# Fitting a nanobody to a DUF4253 domain

This site on a DUF4253 domain-containing protein from Actinomycetaceae poses a problem of mixed chemistry. Acidic side chains, which are costly to strip of water, lie among leucines, prolines and aromatic rings, which favor burial. A binder has to accommodate both. The structures and binding effects described here were computed and would need experimental confirmation.

Target: MVSLKGDTMTPSVTTPLRPPLYSTYGWTERLGILDLLTPFFLSCPDSSDFVRFEGLGATEAEALLEIMPADALLDQQNNGPYLCELLRLAVERPGVTLSGYRIAPPRWDERISVDGVSIPQAPDLPEAIPSDPLVLYKWPKLRALLALNSAIGEPDELLALPLEGGGYGWWIWWD

Starting nanobody: EVQLVESGGGLVQAGGSLRLSCVASGIISRLRVPAWYRQPPGNERDWVATISPRGRDYADSVKGRFTVSRDNAKNTLYLQMNSLEPEDTATYYCWDQKHKIWGQGTLVTVSS

The two are predicted to dock like this:
Amino acid sequence: MVSLKGDTMTPSVTTPLRPPLYSTYGWTERLGILDLLTPFFLSCPDSSDFVRFEGLGATEAEALLEIMPADALLDQQNNGPYLCELLRLAVERPGVTLSGYRIAPPRWDERISVDGVSIPQAPDLPEAIPSDPLVLYKWPKLRALLALNSAIGEPDELLALPLEGGGYGWWIWWD
Amino acid sequence: EVQLVESGGGLVQAGGSLRLSCVASGIISRLRVPAWYRQPPGNERDWVATISPRGRDYADSVKGRFTVSRDNAKNTLYLQMNSLEPEDTATYYCWDQKHKIWGQGTLVTVSS
């Protein structure tokens, strides 16, 4: 079990650096993940130790499932599902895209986290209706159909997302 | 507990403009996926507009005339209503999805 919120140790003059969260420092660059994500970053990844990405699709998700450390695939954005569940969803369902962020080395908590997913409408999913104020009551069925089994409680955002060309899909986001 | 308080309603002539505000208060620090709804006299509540980090969305009947916006520092949701028509007459409500709370409403009357 890996906690995303570790305790801060009080350092001493001789205390070693904090152990890395998932793999040796620099693993997101060394494994080619930084390069894979580069087209999707919203700002230059050199500009900050925290940079967001959007629009990550099936090709990138499949690559991430193959190359990421096993522990990193169990990353959770708080009450959200495991990263591997979201990556699988993007591989399996046409047009699904992921958003999230990279924490860069030398931060001890270097990682790739996914906090949001855009899901085009599909015949097997409930209709995403922008006018429905009670949309969160659809979450238990949607969670089951998407097999997001590790998610806890309700997402922080669940809404109908307008699609280019008309109609609506789902947007799901965890804080 | 989040409380939502709408203001800015009133009587306006057709073609006029109004700006509605919805202020969130209580111990909850931030609106999450807030929206505007309206209830015309004798009718059910209809969706008007929603704002989220993914963008803004509007009912067809108000698209191009209404603009939803927010000010996170003031924890406030806004609705700018331009080119008002008599059919826009309604009580306007603020809604916050995360907390599942409605405001008490502000009345807009558009005279012809």

Numbering is sequential along each chain rather than by an antibody scheme. Edits are always to the binder, and each variant was compared with the parent, the best design up to that point.

## CDR2 and the central strand

The edit P53→R replaced a CDR2 proline that rested against target E157. The modeled complex suggested tighter binding, and this became the parent. Arginine kept that contact, reached target W173 and made a backbone hydrogen bond to E157. Proline lacks an amide hydrogen, so the freed backbone and longer reach plausibly outweighed the nearby positive charge of target R52.

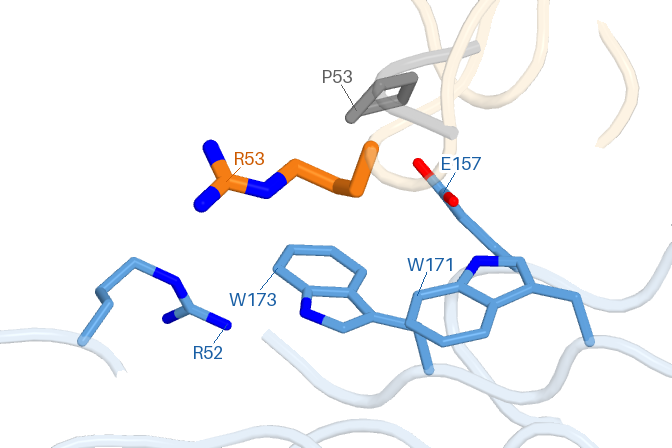
P53→R near target R52, E157, W171 and W173, with the old side chain gray, the new one orange and target residues blue. Here and below, any dashes link polar atoms that lie close in one sampled model; the text counts only contacts that most of the models share.

V33→L and S52→D came together. In CDR1, V33 lay against target E157 and L159, while S52 in CDR2 only grazed those and W171. Predicted binding deteriorated sharply, and no reliable complex emerged. Crowding by leucine or repulsion between aspartate and E157 could have been responsible.

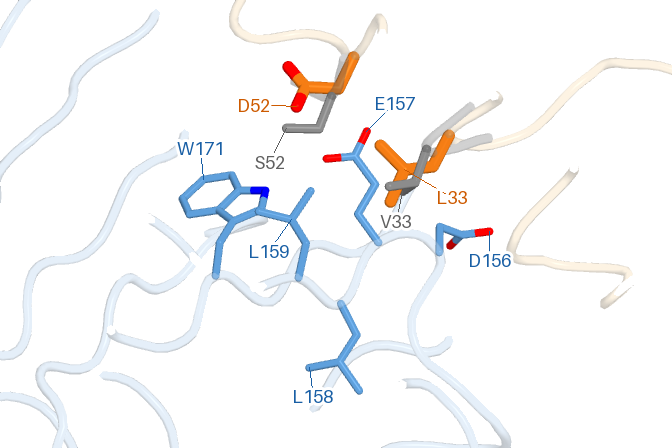
V33→L and S52→D beside target E157, L159 and W171.

S52→N changed the same lightly engaged serine alone. The variant showed a loss of predicted affinity. Asparagine settled against target L159, possibly covering a polar amide without giving it a partner.

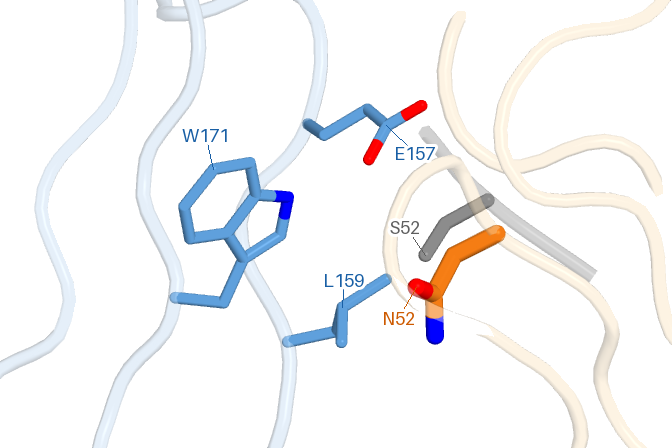
S52→N with target E157, L159 and W171.

## CDR3 and the flanking loops

W95→K and K100→F altered CDR3. W95 had lain on target P133 and hydrogen-bonded to its backbone, and K100 had touched Y137 and formed a salt bridge with E154. The pair seemed to hurt modeled binding badly, leaving no credible pose. Lysine would be a poor substitute for a ring against proline, though neither edit was isolated.

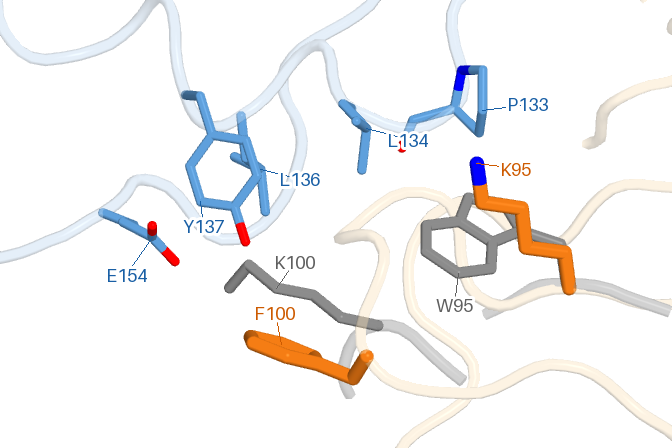
W95→K and K100→F, overlaid on the parent's pose, near target P133, Y137 and E154.

R32→H removed CDR1 salt bridges to target D156 and D175, while S52→F enlarged the serine near L159. The model suggested looser binding. Phenylalanine reached target L159, L161 and W171, but histidine only brushed D156, and binder R53 and R54 lost some packing. The added hydrophobic contact apparently could not cover those losses.

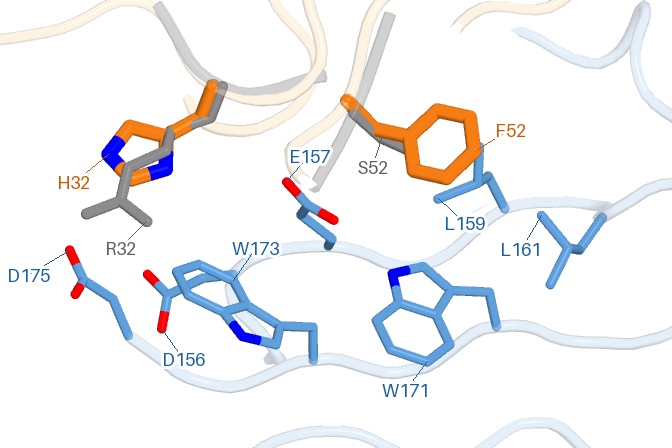
R32→H and S52→F with target D156, L159, L161, W171 and D175.

V33→D and R53→F replaced the residues meeting target E157 and L159, and E157 and W173, respectively. Computed binding fell steeply, with no dependable pose. Both edits made the binder more negative opposite an acidic stretch, a possible cause.

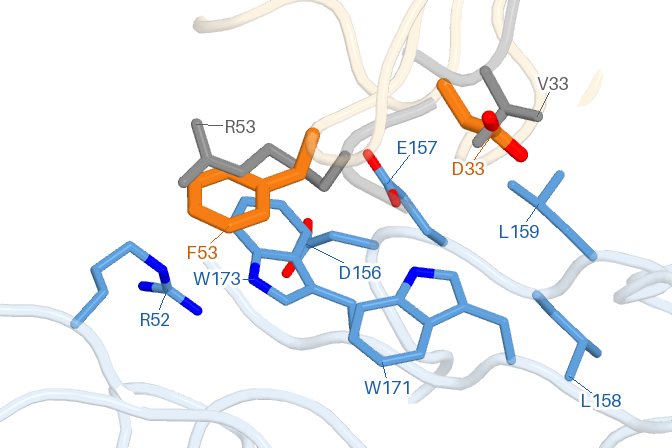
V33→D and R53→F around target E157, L159 and W173.

V33→N and W95→L revisited the valine on target E157 and L159 and the tryptophan on P133. The variant showed a large loss of predicted affinity. Both replacements kept their packing partners, but the hydrogen bond to P133 disappeared, and binder Q97 let go of target L136 and the L158 backbone. The damage may thus have spread along CDR3.

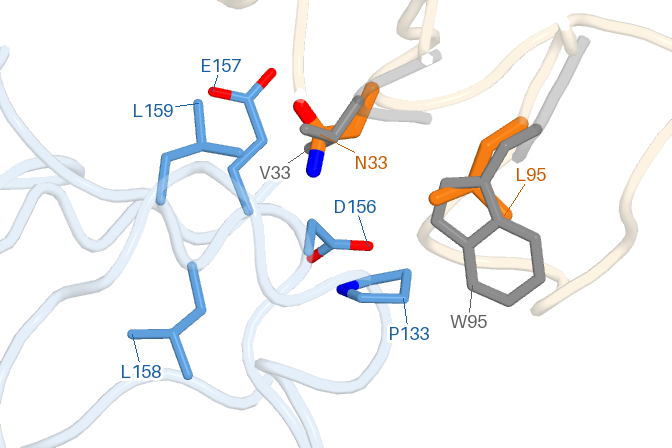
V33→N and W95→L with target P133, E157, L158 and L159.

## The two ends of the strand

D57→W changed a CDR2 residue touching target P162, and K100→M removed the lysine contacting Y137 and E154. Together they seemed to weaken modeled binding. Tryptophan added contact with target L161 and methionine retained Y137, but the E154 salt bridge and binder R53's packing on E157 were lost. Extra nonpolar surface was apparently insufficient compensation.

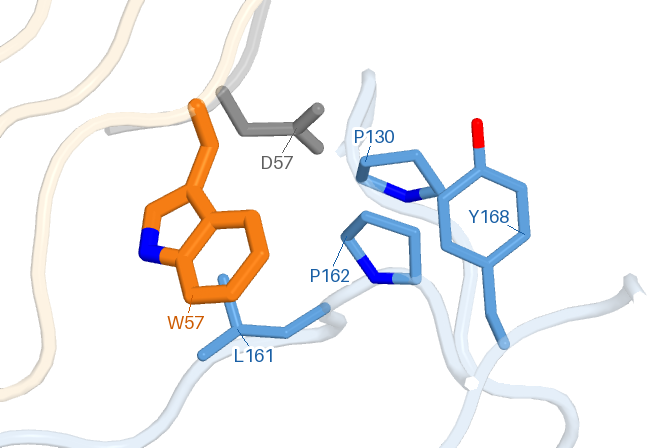
D57→W beside target L161, P162 and Y168.

S52→W and K100→I again replaced the serine skimming the strand and the lysine paired with target E154. The model suggested looser binding. Tryptophan spread over target E157, L159, L161 and W171, while isoleucine found no stable partner. Binder R53 traded its backbone hydrogen bond to E157 for a salt bridge, hinting that the bulky ring displaced the loop.

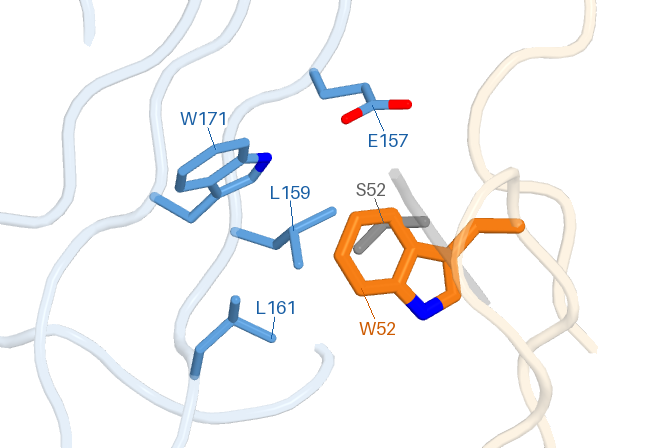
S52→W against target E157, L159, L161 and W171.

R54→A trimmed an arginine lying on target L161 and W171, and K100→E reversed the charge near Y137 and E154. Predicted binding improved, and both edits entered the parent. Alanine still touched W171, glutamate hydrogen-bonded to Y137, and binder D57 packed against target Y168. Removing a charge from a hydrophobic patch may have helped. Whatever the cause, the E154 salt bridge was dispensable in this combination.

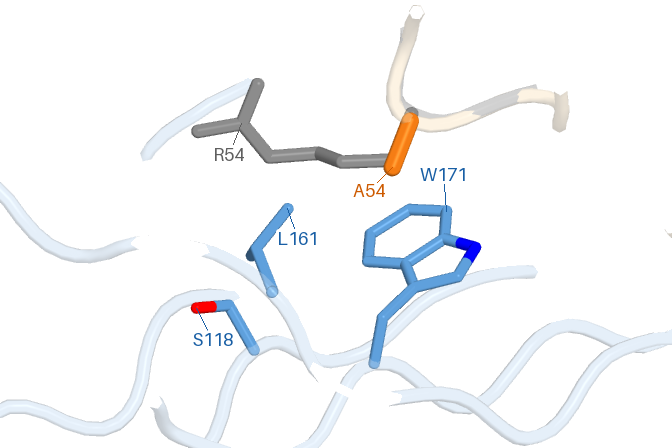
R54→A near target L161 and W171.

R32→N removed the salt bridge to target D175, and D57→I replaced an aspartate touching P162 and hydrogen-bonded to Y168. Predicted affinity was essentially unchanged, so the parent stayed. Asparagine bonded to the target's D156 backbone and isoleucine kept P162, while binder K98 lost its salt bridge to D156. Small packing gains elsewhere may have balanced the losses.

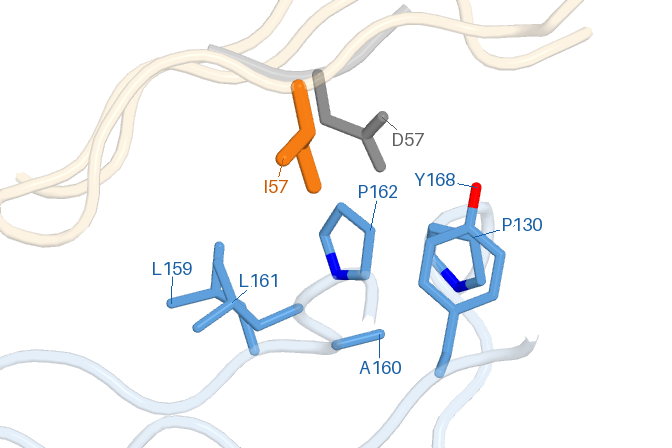
D57→I with target L161, P162 and Y168.

## Backbone contacts and the acidic edge

Q97→I replaced a CDR3 glutamine that touched target L136 and hydrogen-bonded to the L158 backbone. This seemed to hurt computed binding. Isoleucine packed against target V135 and L136, but its side chain cannot hydrogen-bond, suggesting that the link to L158 mattered more than added hydrophobic contact.

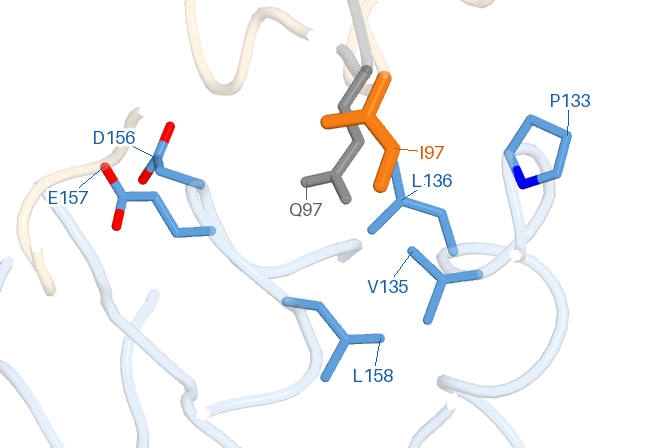
Q97→I among target V135, L136 and L158.

V33→G removed the side chain on target E157 and L159, while P34→M changed a neighbor with no consistent target contact. The modeled complex suggested tighter binding, and both were carried forward. Glycine made a backbone hydrogen bond to E157, and binder R32 engaged target D156. Methionine made no steady contact either, so I suspect a closer or more relaxed CDR1 backbone, to which either edit could have contributed.

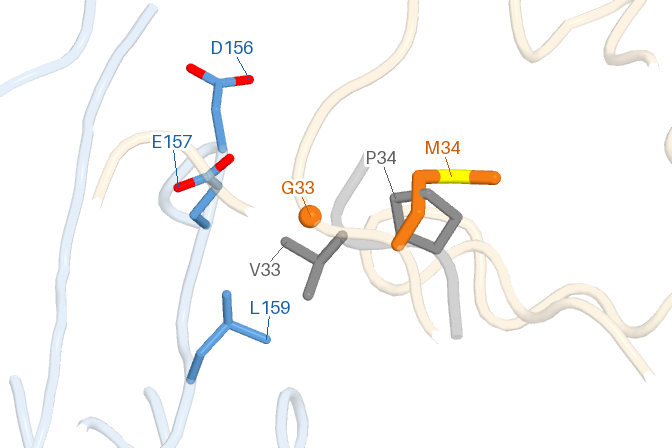
V33→G and P34→M near target D156, E157 and L159.

G33→D replaced that glycine at target E157, and K98→R changed the CDR3 lysine salt-bridged to D156. Predicted binding deteriorated severely, and no trustworthy pose remained. Arginine preserves the charge, making aspartate beside the acidic strand the likelier culprit, though this was not isolated.

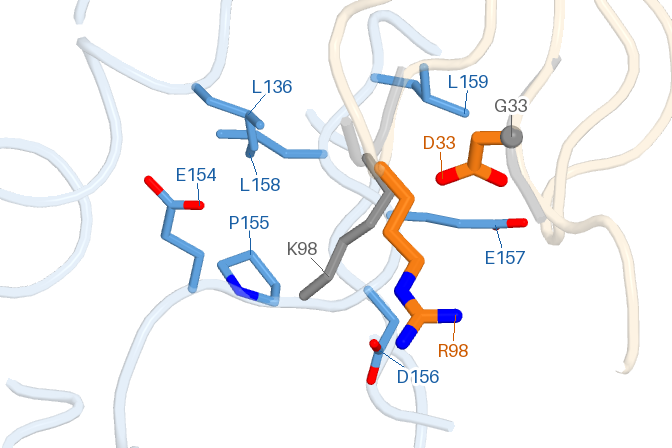
G33→D and K98→R, overlaid on the parent's pose, near target D156 and E157.

K98→L changed only the lysine paired with target D156. The variant showed reduced predicted affinity. Leucine made no lasting contact, and the missing salt bridge is the simplest explanation.

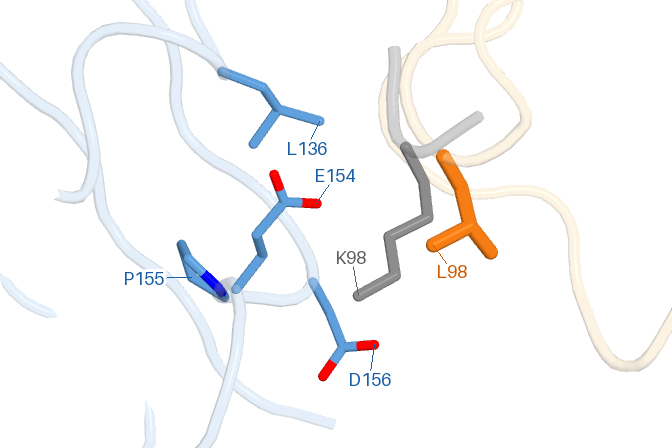
K98→L near target E154, P155 and D156.

## The hydrophobic patches

R53→K altered the residue lying against target R52, W171 and W173 and backbone-bonded to E157. Alongside it, D57→G removed the side chain contacting P162 and Y168. The pair seemed not to matter for modeled binding and was not kept. Lysine reproduced arginine's contacts. Glycine hardly reached P162, but binder W47 and T50 picked up target P162 and L161, perhaps compensating.

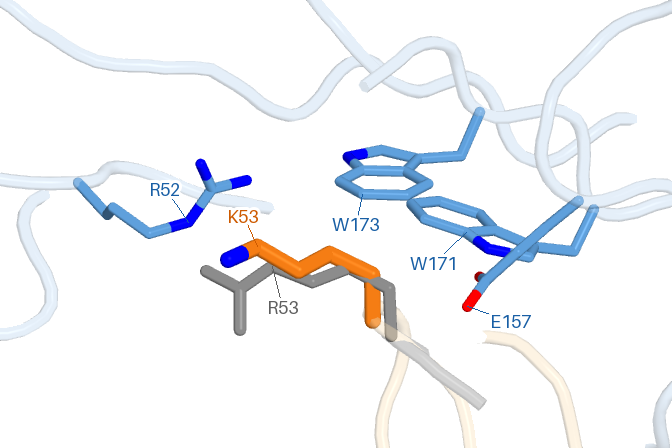
R53→K with target R52, E157, W171 and W173.

T50→I changed a CDR2 threonine in glancing contact with target L159. The model suggested weaker binding. Isoleucine packed against L159 with no evident loss elsewhere, so the contacts do not explain this result.

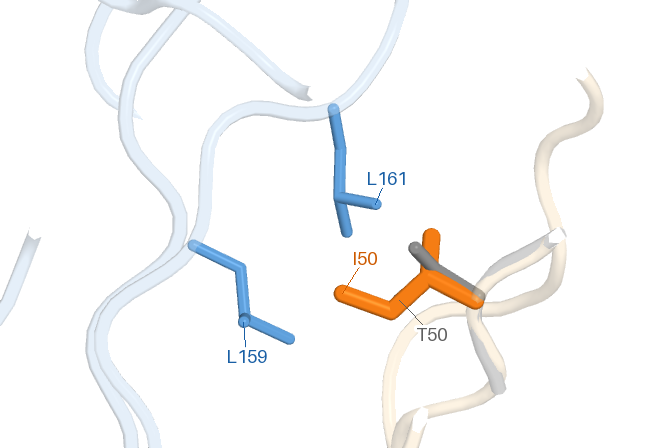
T50→I beside target L159 and L161.

K98→F and E100→F replaced the lysine paired with target D156 and the glutamate now resting on L136. Predicted binding deteriorated greatly. F98 lay against D156 without a salt bridge, and F100 touched target L134 and L136. Covering a carboxylate with an uncharged ring probably contributed to the loss.

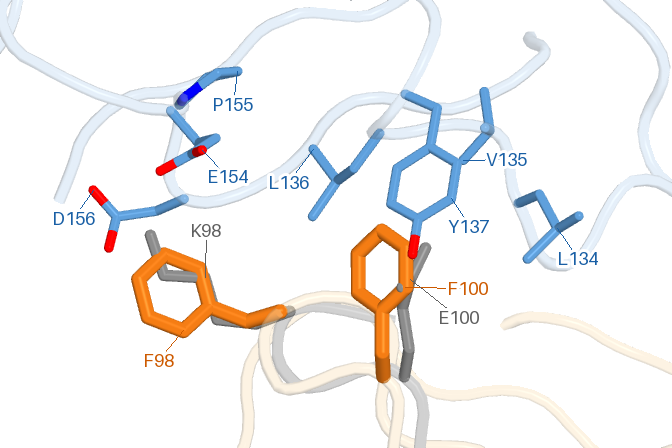
K98→F and E100→F with target L134, L136 and D156.

## What the target wants

The best design carried V33→G, P34→M, P53→R, R54→A and K100→E. Its interface was modeled with confidence, and its predicted binding was far better than that of the start.

Final nanobody: EVQLVESGGGLVQAGGSLRLSCVASGIISRLRGMAWYRQPPGNERDWVATISRAGRDYADSVKGRFTVSRDNAKNTLYLQMNSLEPEDTATYYCWDQKHEIWGQGTLVTVSS

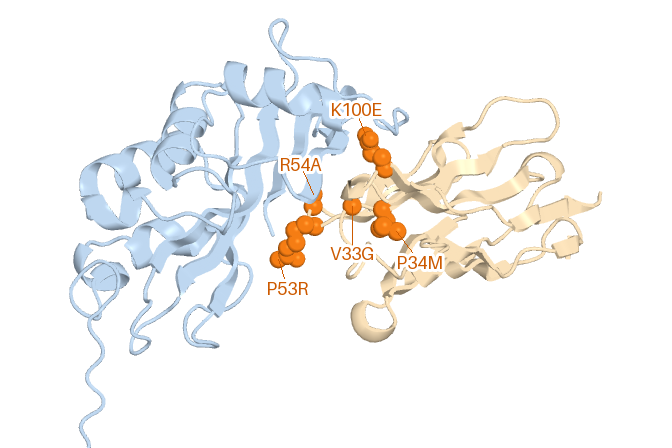
The final complex, with the target pale blue, the binder pale orange and side chains that differ from the start shown as orange spheres.

The predictions favor close backbone contact with target E157, through glycine at binder position 33 and a long, basic residue at 53 that also reaches W171 and W173. They favor Q97 for its hydrogen bond to the L158 backbone and K98 opposite D156. Binder R30 and R32 added salt bridges to the acidic edge, although R32 was replaceable in one combination. Binder Y37, W47, W95 and W102 supplied aromatic packing on the target's P130–P133 loop, but among them only W95 was edited, and never alone.

Small residues at binder positions 50, 52 and 54 suited the models, position 57 was fairly tolerant, and glutamate at 100 was part of a favorable pair. The predictions argue against aspartate at 33, enlarging S52, and exchanging the polar partners at 97 and 98 for hydrophobic ones. Several of these preferences rest on paired edits, but added hydrophobic contact repeatedly failed to improve predicted binding.